# Changing a nanobody against a YdhG-like protein

The surface this nanobody covers brings together a proline-rich loop, strands bearing aromatic side chains, and the target's C-terminal helix. The target is a YdhG-like domain-containing protein from Caulobacter segnis. All structures and binding outcomes here come from computation, and none has been measured.

Target sequence: MVQSKATSVDDFMLEVSAERRPALDRLRALCLRTFGAEHELMAFGMPAYGPPKLPWIAFNSQKQHISLYAGQSALEAHADRLAGVDHGKGCVRWRRPEAMDFDLIAEMLEHVQARVRGA

Starting nanobody: QVQLQESGGGLVQAGGSLRLSCAASGRTSSINGMGWFRQAPGKEREFVAAINWDLGLANYADSVKGRFTISRDNAKNTVYLQMNSLKPEDTAVYYCAAILLSRSPTYEYYWGQGTQVTVSS

Computed backbone of the complex, before any changes:
């Protein structure tokens, strides 16, 4: 996986294709609303939220798809909603930005937020 | 509170391999992730590798990428660092580190006591 060399999420967003930019802007806005700007950073070559080496979530725009790394707990909690969606244990993938279900994404981010707050 | 216990350090010839282990005990249900730092004499402590518990992502320092692999045993709250193709430059005390889930922007690390790795030429 080719990692971005951007040192800020603002700079990362300049690398996103025009086709994907509106969806990634929306995803970023949702992450900022959920976690707060004080937790935003670049990690693993991608936008992330949480501790610098061990963020709670991350997202990326890759050659073939958009990825959200929301983690195993969030994906397991929403397994019924992920039927038919390309996903791994902790990552959801979309080939097209119009396929992104932002209601589901918001619920997964709130799941992660609740785990962080409950700690 | 989390307590960390490292093991597996030792003396090895250049080109050899070692496997470090770090077991976490105490309040382990809140662990966000674990990893390894190292410190050579007269140098600052530097990041080596970390693995995120929930995301399944591993992060590596450029100097060890391709030679070291971090992995996790979920059942034992233990992380491993497989160190291959060791070089004299890898000689250091290796410290296990853990970070708990927290909203604090300063993120507090918990540290092990360290285990010595010595790579002879």
């Amino acid at each position: 996986m080719v990692q971005s060399k951007a040192t800020s999420v603002d700079d990362f967003m300049l690398e996103v294709s025009a086709e994907r930019r509106p969806a990634l802007d929306r995803l970023r806005a949702l992450c900022l609303r959920t976690f707060g700007a004080e937790h935003e950073l670049m990690a693993f070559g991608m936008p992330a939220y949480g501790p610098p080496k061990l963020p709670w979530i991350a997202f990326n725009s890759q050659k073939q798809h958009i990825s959200l790394y929301a983690g195993q707990s969030a994906l397991e909690a929403h397994a019924d909603r992920l039927a038919g969606v390309d996903h791994g244990k902790g990552c959801v993938r979309w080939r097209r930005p119009e396929a992104m279900d932002f209601d589901l994404i918001a619920e997964m981010l709130e799941h992660v937020q609740a785990r962080v707050r409950g700690a | 509170q989390v307590q960390l216990q490292e093991s597996g350090g030792g003396l090895v010839q250049a080109g050899g391999s070692l496997r470090l282990s770090c077991a976490a005990s105490g309040r382990t249900s809140s662990i966000n992730g674990m990893g390894w730092f190292r410190q050579a004499p007269g140098k600052e402590r530097e990041f080596v590798a970390a693995i995120n518990w929930d995301l399944g992502l591993a992060n590596y320092a450029d100097s060890v990428k391709g030679r070291f692999t971090i992995s996790r045993d979920n059942a034992k709250n233990t992380v491993y660092l497989q160190m291959n193709s060791l070089k004299p430059e890898d000689t250091a005390v290796y410290y296990c580190a853990a970070i708990l889930l927290s909203r604090s922007p300063t993120y507090e690390y918990y540290w092990g006591q360290g285990t010595q790795v010595t790579v002879s030429s």

Residues are numbered sequentially along each chain, without an antibody numbering scheme. Every change is in the binder, and each mutant is built on and compared with the current lead, initially the starting nanobody.

## L57V

Binder L57 lies in CDR2. What happens when it is shortened to valine?

Result: L57V is predicted to impair binding severely. Leucine rests against target F44 and Y69, whereas the mutant cannot be placed reliably on the target. The shorter, β-branched valine probably fails to reach these aromatic rings.

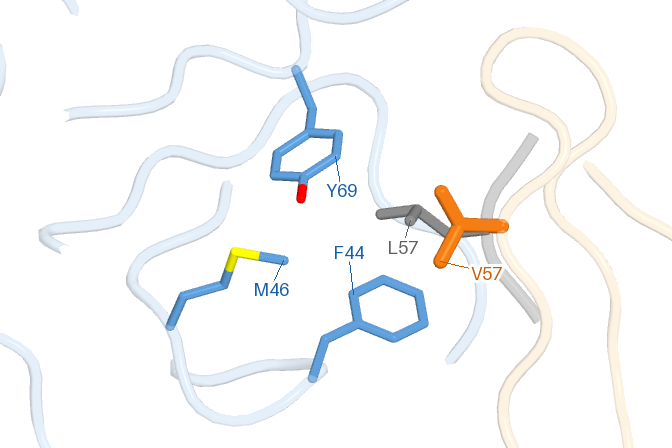
L57V overlaid on the earlier pose, with the old side chain gray, the new one orange, and target F44, M46 and Y69 blue. Dashes in these pictures mark polar contacts in a single prediction; a bond that most other predictions lack is treated as absent in the text.

## L57N + L101K

How does the binder respond to asparagine at 57 and lysine at 101 in CDR3?

Result: The mutant scores far below the current lead. No dependable pose emerges. Asparagine would offer a polar amide to target F44 and Y69, while lysine would bring positive charge where leucine meets target R115 and A119. Either could be responsible.

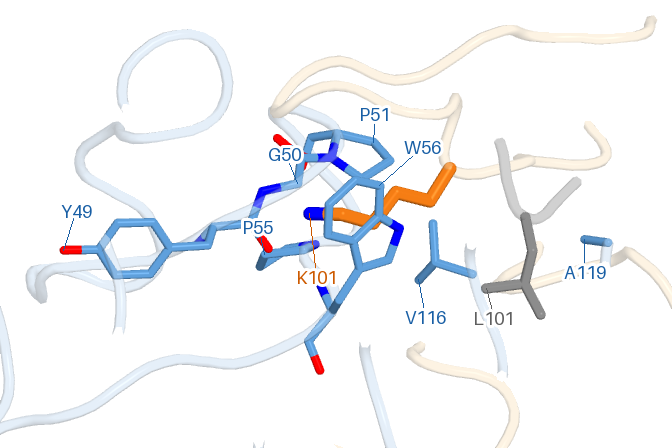
L101K overlaid on the earlier pose, near target P51, P55, W56, V116 and A119.

## Y107E

What follows from exchanging a CDR3 tyrosine for glutamate?

Result: Y107E is expected to enhance affinity and becomes the current lead. Tyrosine lies against target P51 and P52 and hydrogen-bonds to target H39 and the G50 backbone. Glutamate instead contacts target P51 and K53, bonding to the K53 backbone. A carboxylate can accept backbone hydrogen bonds and may also suit the nearby lysine's charge. Elsewhere, binder R103 gains a bond to the target R117 backbone.

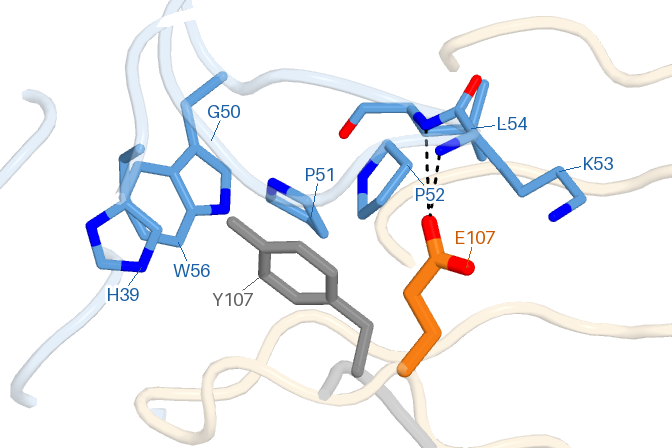
Y107E with target H39, W56 and the loop from G50 to L54.

## S102F

How does phenylalanine fare in place of this small CDR3 residue?

Result: The mutant underperforms in silico. Serine grazes target W56, V116 and A119, but the ring only brushes V116, and binder R103 loses its bond to the target R117 backbone. The added bulk seems to find no pocket to fill.

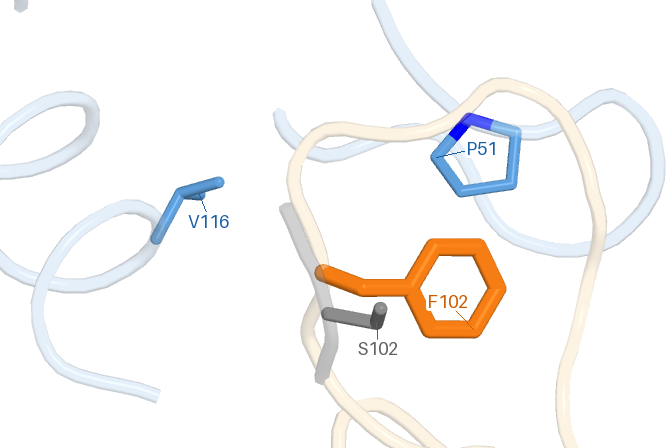
S102F beside target P51 and V116.

## D54T + R103Q

What if two charged residues, in CDR2 and CDR3, become neutral?

Result: The pair is predicted to destabilize the complex greatly. Binder D54 normally contacts target G71 and Q72, hydrogen-bonds to Q72 and S73, and forms a salt bridge with R115. Binder R103 lies along target V116 and R117. The mutant has no reliable pose. Losing the aspartate's network is a plausible cause, though R103Q may contribute.

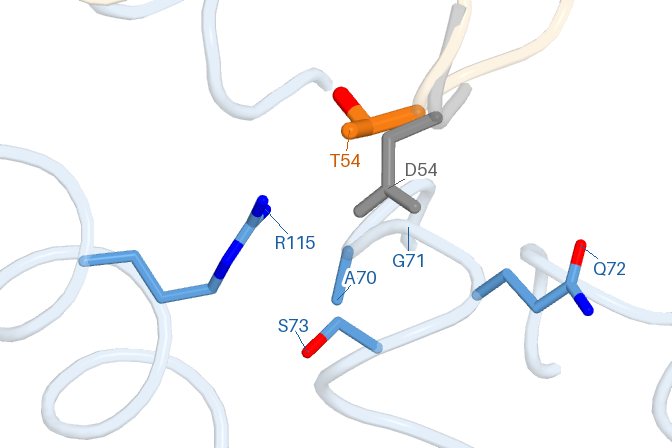
D54T near target G71, Q72, S73 and R115.

## D54R + Y109R

What do arginines at CDR2 position 54 and CDR3 position 109 do?

Result: A large reduction in affinity is expected. Again the binder finds no convincing placement. Binder Y109 only skims target K53, whereas arginine at 54 would replace the salt bridge to target R115 with like charges. That points toward D54R, without isolating it.

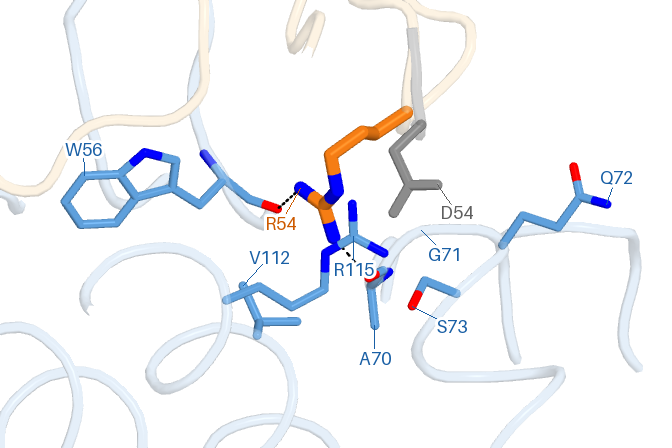
D54R near target W56, Q72, S73 and R115.

## L101Q

Back in CDR3, how does glutamine compare with leucine?

Result: L101Q scores below the current lead. Leucine nestles against target R115, V116 and A119, and glutamine keeps only A119. Binder D54 also loses its packing with target Q72 and a hydrogen bond to S73. This helix end appears to prefer a nonpolar partner, since even arginine offers a hydrocarbon stem to pack against.

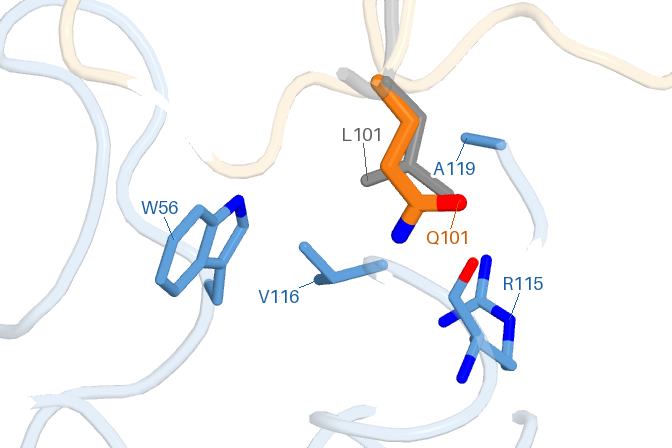
L101Q with target W56, R115, V116 and A119.

## A58T + E108D

What is the effect of threonine at CDR2 position 58 with a shorter acid at CDR3 position 108?

Result: Together they are predicted to impair binding. Position 58 grazes target F44 before and after, and neither acid makes lasting target contact. Binder N52 gains packing with target L54, while binder R103 loses its bond to the target R117 backbone. These shifts do not clearly explain the outcome.

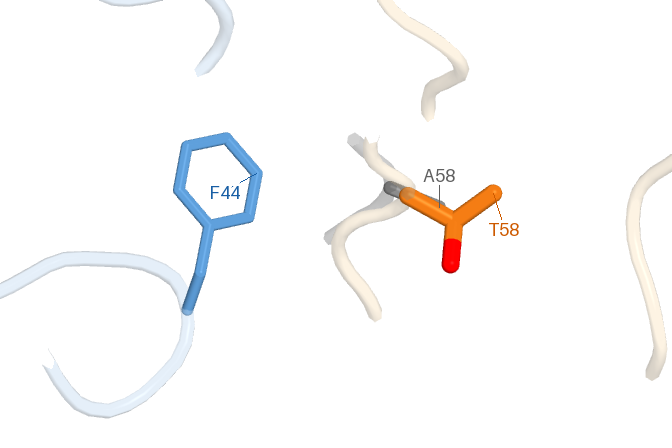
A58T beside target F44.

## N52S

What happens when this CDR2 asparagine shrinks to serine?

Result: N52S outperforms the current lead in silico and replaces it, carrying Y107E along. Asparagine hydrogen-bonds to the target P55 backbone, while serine merely brushes target L54. Binder R103's bond to the target R117 backbone also disappears. The contacts do not account for the gain, though a smaller residue may sit more easily against the loop.

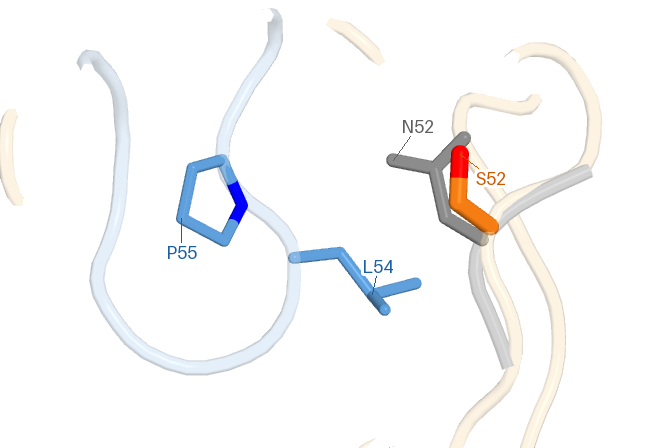
N52S next to target L54 and P55.

## N32T

How does threonine serve in place of asparagine in CDR1?

Result: Predicted binding is about the same, and the current lead stays. Asparagine's hydrogen bond to the target L54 backbone goes, and threonine makes no persistent contact. Binder R103 regains its bond to target R117, while binder D54 loosens against target Q72 and S73. The CDR1 bond appears dispensable here.

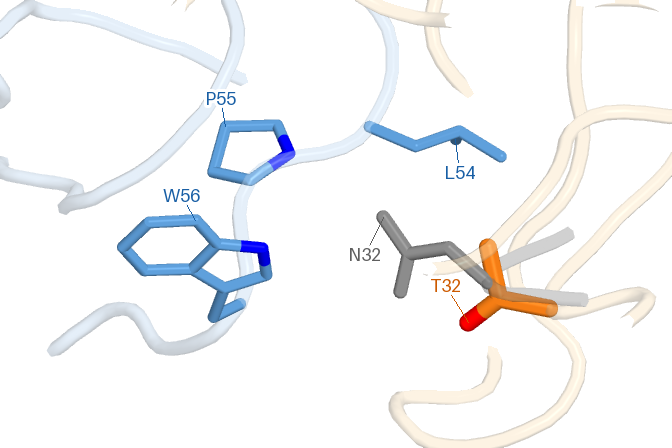
N32T near target L54, P55 and W56.

## N59L

What does a leucine bring to this CDR2 position?

Result: N59L is predicted to destabilize the complex. In the current lead, asparagine hydrogen-bonds to the target K53 backbone. Leucine's side chain cannot do so and only grazes target F44 and K53, apparently too little to compensate.

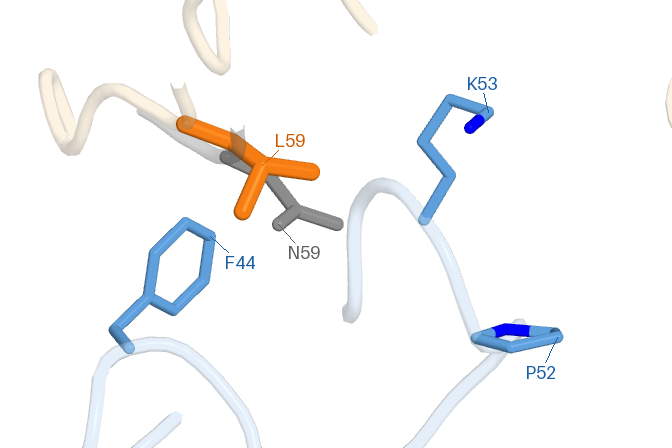
N59L with target F44, P52 and K53.

## I51S

What if a CDR2 isoleucine becomes small and polar?

Result: The mutant scores about level with the current lead and is not adopted. Both side chains make only glancing contact with target L54. Binder L55 and R103 gain contacts with target F44 and R117 respectively, while binder D54 loses a bond to target S73 and binder L57 leaves target M1. Position 51 seems to contribute little directly.

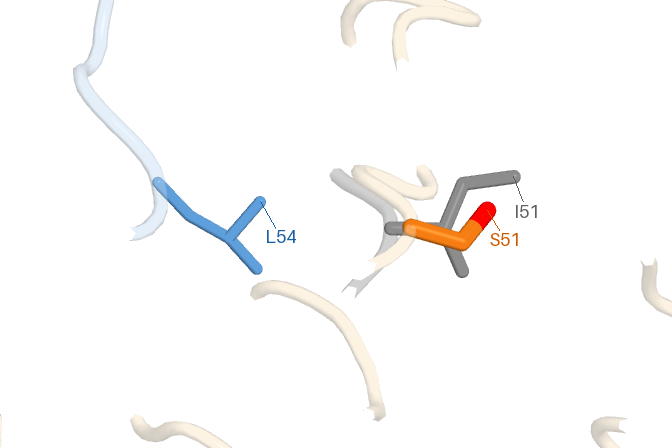
I51S beside target L54.

## A58W + E107L

How do two hydrophobic changes, in CDR2 and CDR3, work together?

Result: The mutant underperforms by a wide margin in silico. Tryptophan, like alanine, hardly meets target F44. Leucine keeps target P51 and P52 but loses glutamate's packing with K53 and its bonds to the K53 and L54 backbone. Binder N32 and A50 also release target L54, although binder S52 now packs there. The lost bonds are a likely cause, but tryptophan's bulk may share the blame.

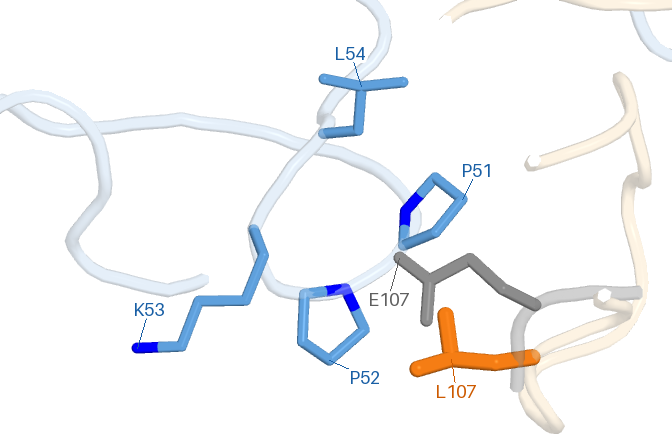
E107L against target P51, P52, K53 and L54.

## L57F

How does an aromatic ring compare with leucine at CDR2 position 57?

Result: L57F is expected to reduce affinity. Both residues contact target M1, F44 and Y69, but binder A50 and E107 lose their interactions with target L54. The larger ring may nudge the binder away from that loop. Given the valine result, this site seems to select for size and shape as well as hydrophobicity.

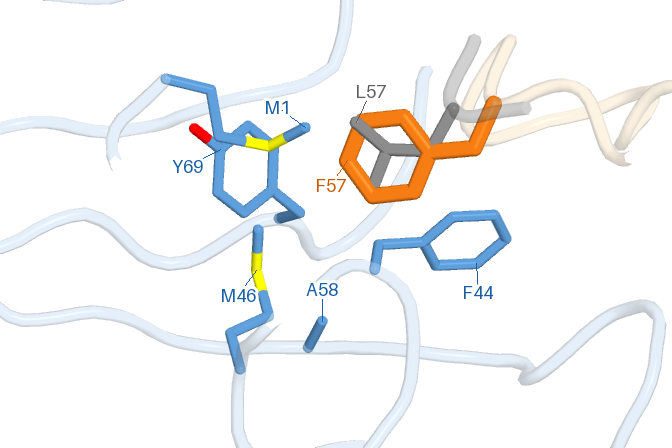
L57F among target M1, F44, M46 and Y69.

## S52A + Y109R

What comes of alanine at CDR2 position 52 with arginine at CDR3 position 109?

Result: This combination scores below the current lead. Alanine lightly touches target L54 and P55, and arginine loses tyrosine's faint contact with target K53. Binder N74 gains a bond to target Q72, but binder A50 leaves target L54, and binder E107 loses target P51 and its K53 backbone bond. The hold on the loop seems looser, though neither change can be singled out.

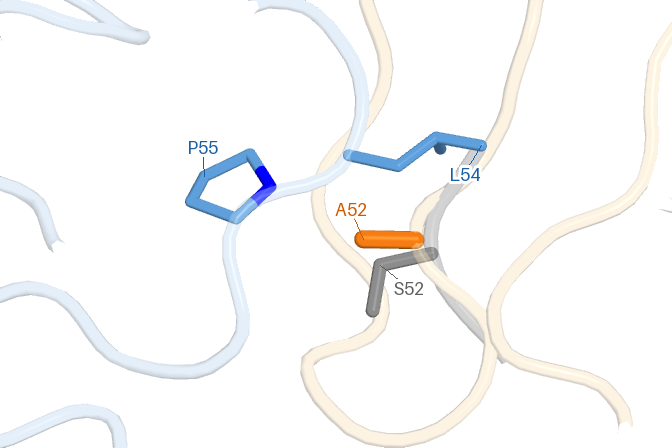
S52A next to target L54 and P55.

## G56L + R103Y

What happens with leucine at CDR2 position 56 and tyrosine at CDR3 position 103?

Result: The pair is predicted to improve binding, and both changes enter the current lead. Glycine has no regular partner, whereas leucine reaches target Q72 and K89. Tyrosine keeps arginine's packing with target V116 and R117, adds packing with H39 and W56, and hydrogen-bonds to R117. It also removes a positive charge beside that target arginine.

Binder W53 gains a backbone bond to target Q72, while binder D54 gives up its Q72 packing and one S73 bond. Broader packing probably helps, but the credit cannot be divided between the changes.

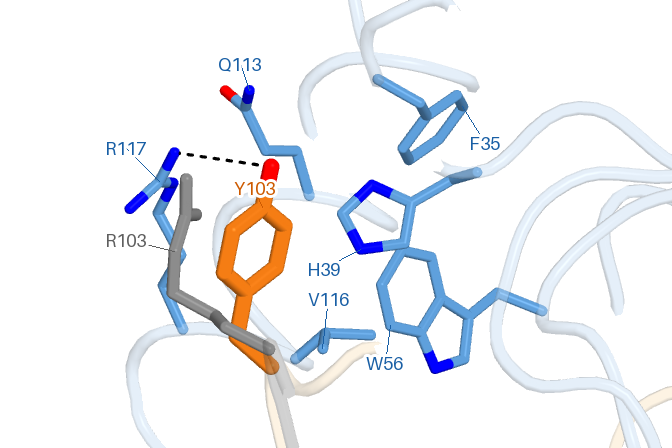
R103Y among target F35, H39, W56, V116 and R117.

## E107R

What does reversing the charge at CDR3 position 107 do?

Result: E107R is predicted to impair binding. Glutamate contacts target P51, P52 and K53 and bonds to the K53 and L54 backbone, while arginine retains only P51. Binder N32 and L56 also lose target L54 and K89, respectively. Arginine's side chain cannot accept those hydrogen bonds and may be repelled by target K53.

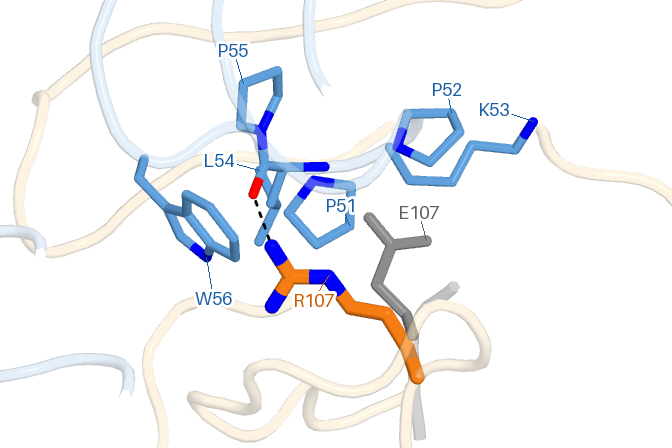
E107R beside the target segment from P51 to W56.

## The best design

The best design carries N52S + G56L + R103Y + Y107E. It scores far above the starting nanobody, with a confidently modelled interface.

Final nanobody: QVQLQESGGGLVQAGGSLRLSCAASGRTSSINGMGWFRQAPGKEREFVAAISWDLLLANYADSVKGRFTISRDNAKNTVYLQMNSLKPEDTAVYYCAAILLSYSPTEEYYWGQGTQVTVSS

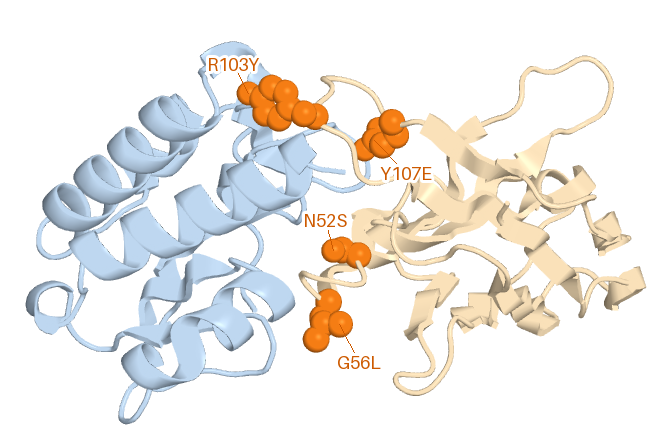
The whole final complex, with the target pale blue, the binder pale orange, and side chains that differ from the start as orange spheres.

## What this target wants

The predictions favor a hydrophobic CDR2 center. Binder L55, never varied, covers target W56, I57 and Y69, while binder L57 meets target M1, F44 and Y69 and does better than valine or phenylalanine. Alongside, they favor keeping binder D54 paired with target R115, although its replacements appear only in double mutants.

Along the target's P51 to L54 loop, the predictions favor polar partners for the backbone: glutamate at binder 107 and asparagine at 59, with serine preferred over asparagine at 52. At the target's C-terminal helix they favor leucine at binder 101 and serine over phenylalanine at 102. Tyrosine at binder 103 and leucine at 56 extend the packing and are supported as a pair.

Binder positions 32 and 51 appear tolerant of the changes tried. The modelled outcomes argue against positive charge facing target K53 or R115, bulk that gains no new contact, and hydrophobic replacements that sacrifice hydrogen bonds to the target loop.